# Minibinder mutations at the surface of ketosteroid isomerase

The target is bacterial ketosteroid isomerase.

Target sequence: MNTIEIATKLVELCKQGKNSEAKALYAADAVSVEAFAPPGGQQEARGLAAIQAKGEWWSANHEIHSASVTGPWPHGDRFIVGFQYDVTNKPSGQRMKMDEVGLFTVKNGKIIREEFFYAGGA

Starting binder sequence: STKEQAKDLMRRIKQLRKDIKEGKLTKAQVRKKFKQIAEDLKEYAKKVDPKSPDLQALQWLYRLLRRDVYAALN

Computed backbone of the complex, before any changes:
Amino acid sequence: MNTIEIATKLVELCKQGKNSEAKALYAADAVSVEAFAPPGGQQEARGLAAIQAKGEWWSANHEIHSASVTGPWPHGDRFIVGFQYDVTNKPSGQRMKMDEVGLFTVKNGKIIREEFFYAGGA
Amino acid sequence: STKEQAKDLMRRIKQLRKDIKEGKLTKAQVRKKFKQIAEDLKEYAKKVDPKSPDLQALQWLYRLLRRDVYAALN
């Protein structure tokens, strides 16, 4: 799949809430980068297993009230996708509207890197 | 205890967020209070299981605090 096809498929799967299935578009050694390092954690998650575990944790610990996906906006071997969530974090009980942007890098027909941007980033 | 430390940090984060929203603090005060919370939370995180619910709640509250602090300082 070329970059545009990957970007279109990613957005389609995300709009359907099929985030785990979207990981089939990722290289085994892909890296996911958050906008800052959480206390006690890492800014980067290296490898598809770590990325999958992060997504599974997120799904288990949040109640999603609404979600939307905007884009994709392709540029060469990269593309951008917007994510909007209204969620409650179960451990803290805190509800928040999140507005994030993801920058995705493609190589050899797979996503090799995702970088997230949001308010409070370092 | 680590449970008491988690409660203290949660209270301090919630209070700083409230004080920022109410406009009660100077930028210097926000910066100082945020720095101390961030340092204490980093030390707390070294003492506990990375998957503990308390740490995960604190990580989320910290993300909310960073958003509020960023807006207040910029």

All structures and effects on binding described here are computed, not measured.

## The third helix along the target surface

Step 1. What happens when the binder's Arg67 is mutated to Val and its Tyr70 to Ser?

Prediction: Binding is expected to stay about the same, so the starting design remains the reference, the best design so far and the basis for the next step. On the binder's third helix, Arg67 lies against target Met96 and Ala119 and hydrogen-bonds to the Lys97 backbone, while Tyr70 rests on target Gly120. Val67 keeps only the Ala119 contact, and Ser70 has no lasting partner. The lost interactions seem to contribute little here.

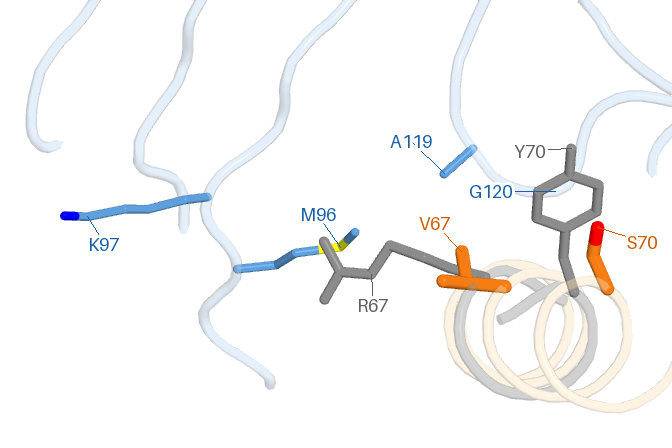
Binder Arg67 to Val and Tyr70 to Ser, with old side chains in gray, new ones in orange, and target Met96, Lys97, Ala119 and Gly120 in blue. These views use one predicted model apiece and draw its polar contacts as dashes; the text follows the consensus of the predictions, so the two can differ.

Step 2. How does the binder fare with Arg17 to His and Ala57 to Pro?

Prediction: The pair is predicted to weaken binding greatly and is dropped. In the reference, Arg17 on the first helix only grazes target Gln94, while Ala57 on the third sits against target Pro91 and Ser92. The variant cannot be placed reliably on the target. Proline lacks the backbone hydrogen that helices use for bonding, which makes it the likelier cause, though the two mutations are not separated.

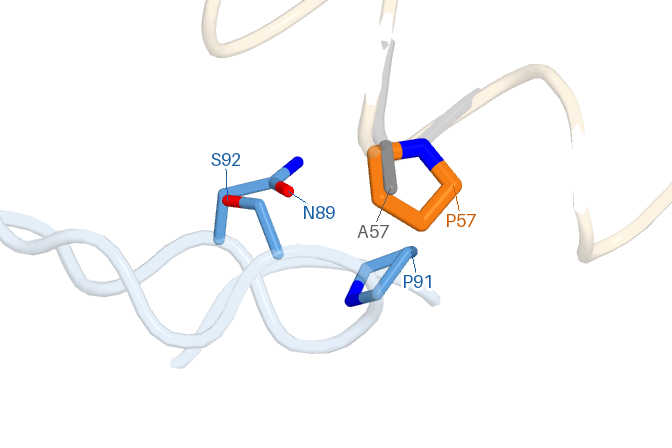
Binder Ala57 to Pro, overlaid on the reference pose beside target Asn89, Pro91 and Ser92.

Step 3. What does Leu64 to Lys do in the binder?

Prediction: It is computed to be highly unfavorable, and Leu64 stays. Leucine nestles against Gln94 and Met96 on a target strand, whereas lysine leaves the binder's placement uncertain. Covering a charged group costs its interactions with water, and the nonpolar Met96 side chain probably offers little in return.

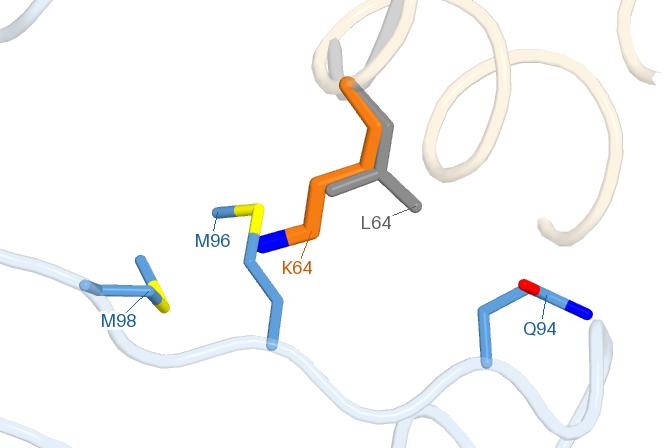
Binder Leu64 to Lys, overlaid on the reference pose beside target Gln94, Met96 and Met98.

Step 4. What follows from mutating binder Ala57 to Val?

Prediction: Valine is expected to hurt badly, so the reference keeps alanine. Alanine's methyl group fits against target Pro91 and Ser92, but the valine variant has no dependable bound arrangement. Valine is larger, branches next to the backbone and is less suited to helices, so both crowding and backbone strain are plausible.

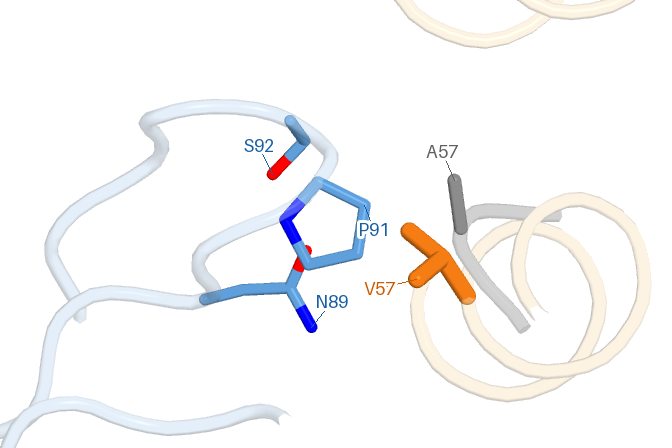
Binder Ala57 to Val, with target Asn89, Pro91 and Ser92.

Step 5. What if binder Leu64 to Lys is combined with Arg67 to Gln?

Prediction: This variant underperforms severely in silico and is set aside. Its position on the target is unresolved, leaving no clear counterpart to the contacts of Leu64 with target Gln94 and Met96, or of Arg67 with target Met96, Lys97 and Ala119. Lys64 alone was enough for a large loss in step 3, and removing a nearby positive charge does not rescue it.

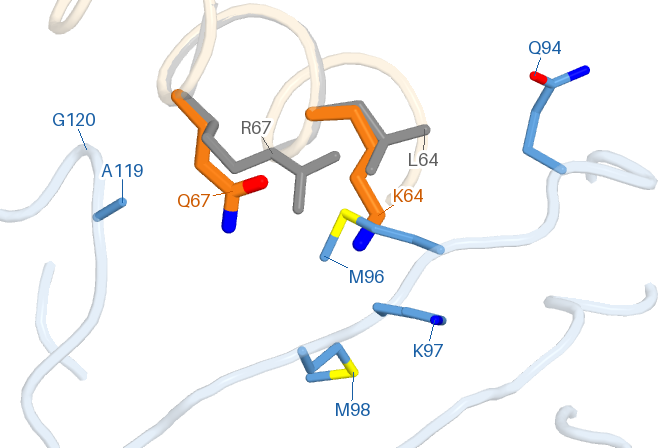
Binder Leu64 to Lys and Arg67 to Gln, overlaid on the reference pose near target Gln94, Met96, Lys97 and Ala119.

Step 6. How does the binder respond to Gln56 to Arg?

Prediction: The mutation is predicted to weaken binding sharply and is not kept. Gln56, early in the third helix, leans on target Trp57 and hydrogen-bonds to target Asn61. With arginine, no trustworthy complex emerges. A longer, charged side chain may be hard to accommodate among these neighbors.

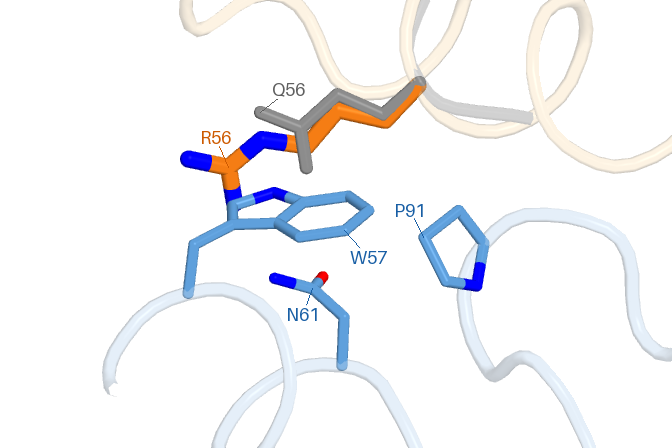
Binder Gln56 to Arg, overlaid on the reference pose beside target Trp57, Asn61 and Pro91.

Step 7. What is the effect of binder Arg66 to Gln?

Prediction: It is computed to be very unfavorable, so Arg66 remains. The arginine contacts target Phe36 and Gly120 and donates a hydrogen bond to the Gly120 backbone. The glutamine variant's placement is too uncertain to assign contacts. Arginine's flat, positive tip can interact well with an aromatic ring, and the shorter, neutral glutamine may be a poor substitute beside Phe36.

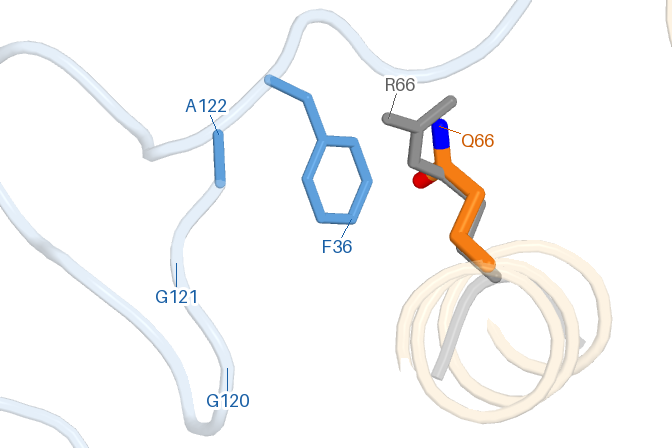
Binder Arg66 to Gln, with target Phe36, Gly120, Gly121 and Ala122.

Step 8. How does binder Ala57 to Leu compare with the reference?

Prediction: Leucine underperforms by a wide margin in silico, and alanine stays. The fit against target Pro91 and Ser92 again gives way to an uncertain placement. Unlike proline and valine, leucine forms helices readily, so this result points toward limited room at position 57.

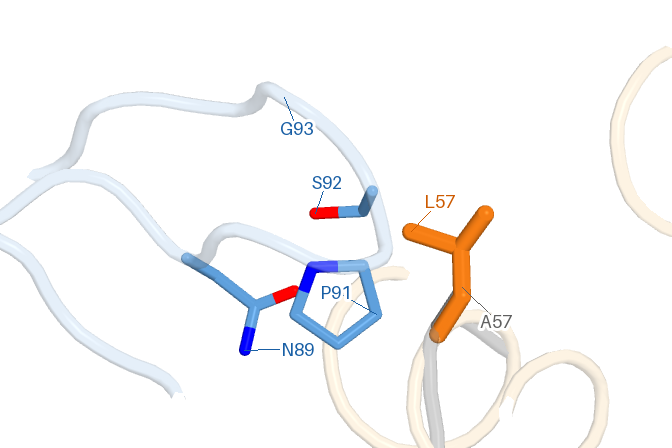
Binder Ala57 to Leu, overlaid on the reference pose beside target Asn89, Pro91, Ser92 and Gly93.

## The target's proline loop and strand face

Step 9. What happens when binder Gln59 is mutated to Tyr?

Prediction: Tyrosine is predicted to strengthen binding, and this variant becomes the reference. Gln59 touches Pro38 in a target loop and hydrogen-bonds to the backbone of the neighboring Pro39. Tyr59 keeps that bond and lies against both prolines, while binder Lys42 also gains contact with Pro39. A side chain with more nonpolar surface than glutamine probably suits these rings.

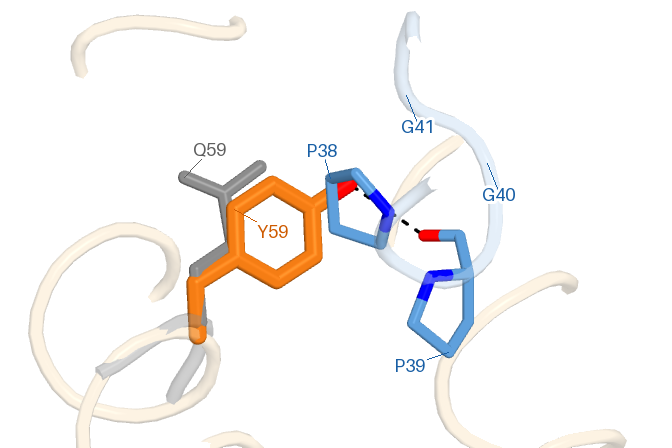
Binder Gln59 to Tyr, with target Pro38, Pro39, Gly40 and Gly41.

Step 10. What comes of binder Trp60 to Phe?

Prediction: The mutation is expected to help and joins Tyr59 in the reference. Trp60 spreads across target Trp58, His62, Val87, Asn89, Ser92, Gln94, Met96 and Met98, with a hydrogen bond to the Gln94 backbone. Phe60 gives up that bond and settles on Asn89, Gln94, Met96 and Met98.

Elsewhere, binder Lys51 reaches target Trp57, and binder Tyr70 reaches target Gly121 and Ala122. Binder Arg66 and Arg67 lose target Gly120 and Ala119, respectively. The smaller ring may let the helix seat more comfortably on this methionine-rich surface, even though it touches less of it.

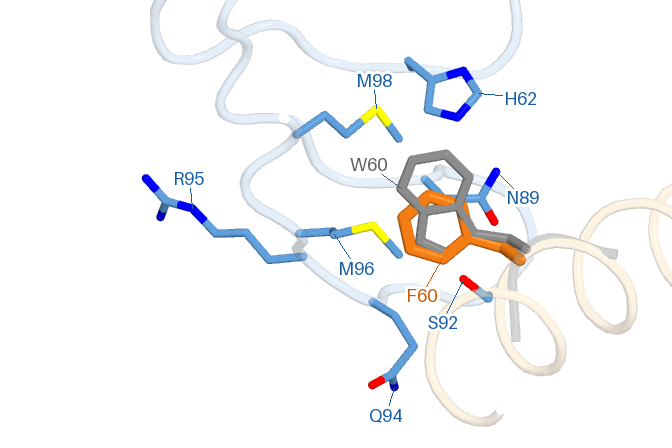
Binder Trp60 to Phe, with target His62, Asn89, Ser92, Gln94, Arg95, Met96 and Met98.

Step 11. How do binder Gln56 to Ser and Leu64 to Met act together?

Prediction: The combination is computed to be favorable, and both mutations enter the reference. Before the change, Gln56 rests against target Trp57 and Pro91. Ser56 instead hydrogen-bonds to target Asn61 and Asn89, while Met64 keeps leucine's partners, target Gln94 and Met96. Binder Pro53 now meets target Pro91, and binder Phe60 adds target His62 and Val87. A short polar side chain may allow a closer approach, and flexible methionine may adapt well to the strand, but neither can be credited alone.

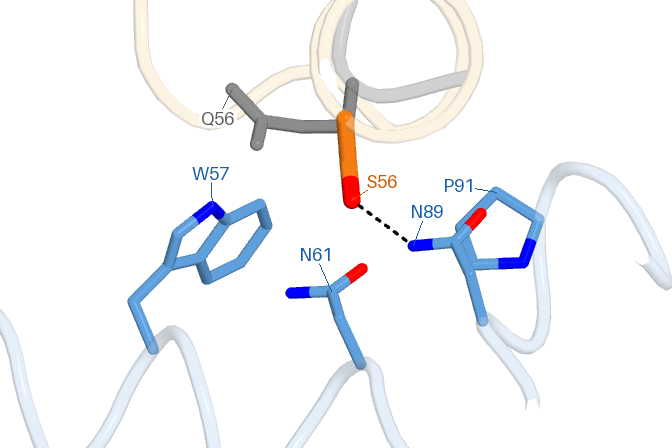
Binder Gln56 to Ser, with target Trp57, Asn61, Asn89 and Pro91.

## The rim and center of the interface

Step 12. What does Lys51 to Ala do in the loop before the binder's third helix?

Prediction: It is computed to be roughly neutral, and the reference keeps Lys51. Alanine still touches target Trp57, as lysine does. Binder Ser56 also picks up Trp57, while binder Ala45 loses target Gly40. Lysine's length and charge appear dispensable at this edge.

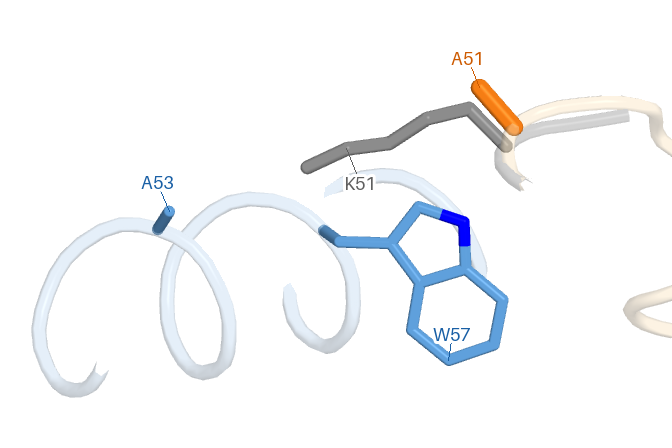
Binder Lys51 to Ala, with target Ala53 and Trp57.

Step 13. What results from binder Arg63 to Pro together with Met64 to Leu?

Prediction: The pair is expected to hurt greatly, and neither mutation is kept. Arg63 lies along target Met96, Met98 and Tyr118, forms a salt bridge with Glu100 and hydrogen-bonds to Tyr118. Pro63 touches only target Phe36, while Leu64 retains target Gln94 and Met96. Among other shifts, binder Ser56 loses its hydrogen bond to target Asn61, and binder Phe60 loses target Arg95 and Met98. Since earlier references carried Leu64, suspicion falls mainly on proline, which removes a charge pair and may distort the helix, though it is not tested alone.

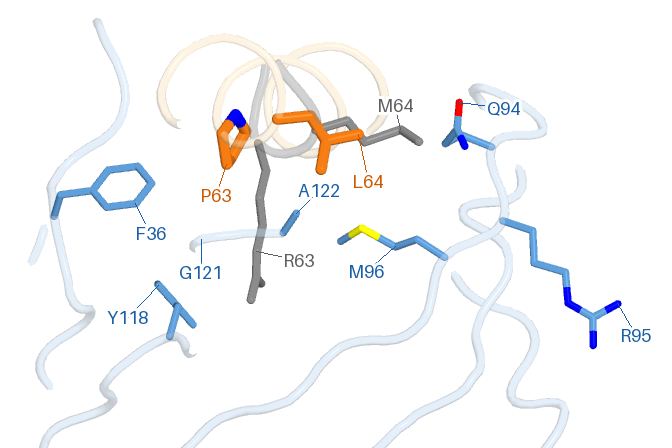
Binder Arg63 to Pro and Met64 to Leu, with target residues including Phe36, Gln94, Met96 and Tyr118.

Step 14. How does the binder fare with Arg66 to Ala?

Prediction: Alanine is predicted to weaken binding by a large amount, so Arg66 stays. In this reference, arginine's partner is target Phe36. Alanine loses it and merely brushes target Ala119 and Gly120, and binder Ala45 parts from target Gly40. Together with step 7, this suggests that arginine's reach or charge near Phe36 matters more than its earlier hydrogen bond to Gly120.

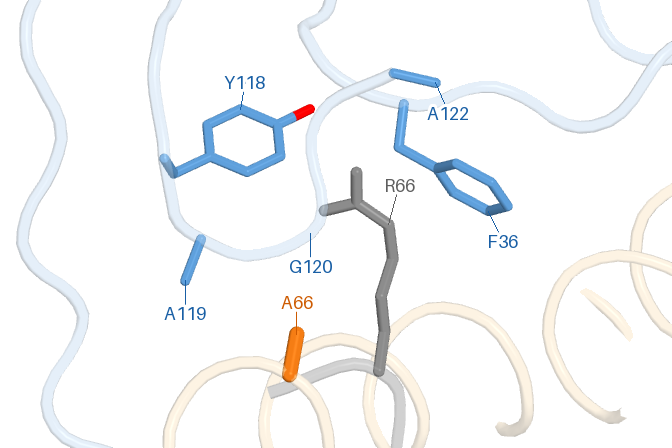
Binder Arg66 to Ala, with target Phe36, Tyr118, Ala119, Gly120 and Ala122.

Step 15. What is the effect of binder Tyr59 to Leu?

Prediction: Leucine performs about as well in silico, and Tyr59 remains in the reference. Leu59 only skims target Pro38 and Pro39 and lacks tyrosine's hydrogen bond to the Pro39 backbone. Binder Ser56 gains target Pro91, while binder Ala45 loses target Gly40. The contacts do not explain the even result, which hints that nonpolar character matters more here than the ring or its hydrogen bond.

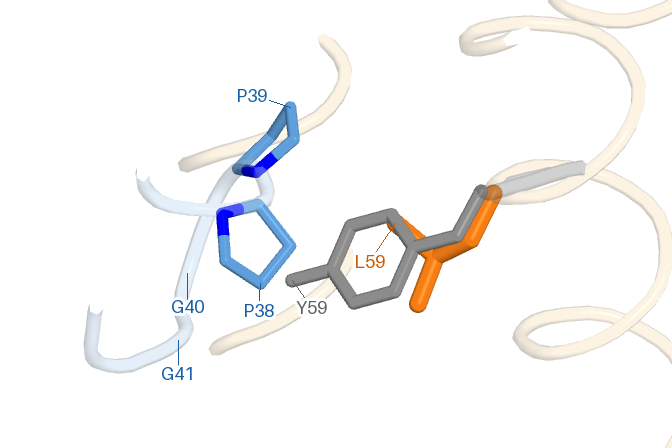
Binder Tyr59 to Leu, with target Pro38, Pro39, Gly40 and Gly41.

Step 16. What happens with binder Lys51 to Ser and Ala57 to Ile?

Prediction: The pair is computed to be unfavorable, leaving the reference unchanged. Ser51 retains only a glancing version of lysine's contact with target Trp57. Ile57 sits against target Pro91 and Ser92, as alanine does. Given the earlier results at both positions, isoleucine's bulk is the more plausible cause, although serine may contribute.

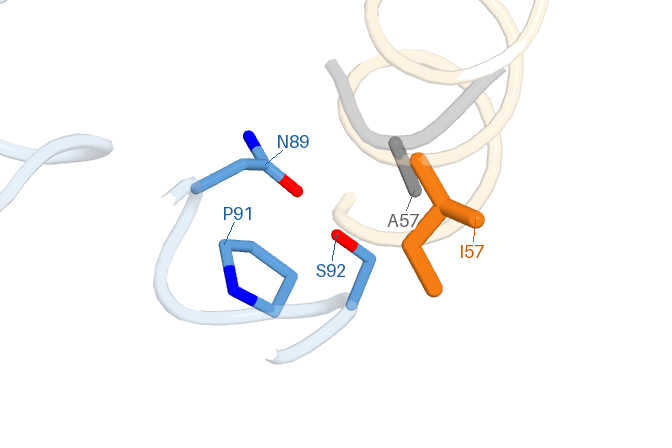
Binder Ala57 to Ile, with target Asn89, Pro91 and Ser92.

## The whole interface

The best design overall is the reference from step 11, carrying Gln56 to Ser, Gln59 to Tyr, Trp60 to Phe and Leu64 to Met. It far outperforms the starting design in silico, and its interface is predicted with confidence.

Final binder sequence: STKEQAKDLMRRIKQLRKDIKEGKLTKAQVRKKFKQIAEDLKEYAKKVDPKSPDLSALYFLYRMLRRDVYAALN

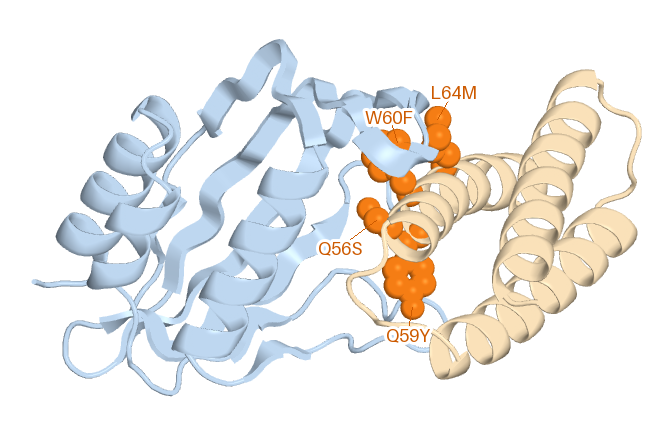
The final complex, with the target in pale blue, the binder in pale orange and the side chains that differ from the start as orange spheres.

The predictions favor a binder whose third helix carries most of the interface. At its center, they prefer phenylalanine to tryptophan at position 60 and an uncharged, hydrophobic side chain at 64, both against the target strand bearing Met96. They also favor keeping binder Arg63 beside target Glu100 and Tyr118, and binder Arg66 against target Phe36.

Near the start of the helix, small side chains are preferred: alanine at 57 against target Pro91 and Ser92, and serine at 56, tested only alongside Met64, for hydrogen bonds to target Asn61 and Asn89. Tyrosine or leucine suits binder position 59 by the target's proline loop, while binder positions 51, 67 and 70 appear more forgiving.

The predictions argue against larger side chains at binder position 57, arginine at 56, lysine at 64 and shortening Arg66. Proline within this helix also looks risky, although it was tried only in paired mutations.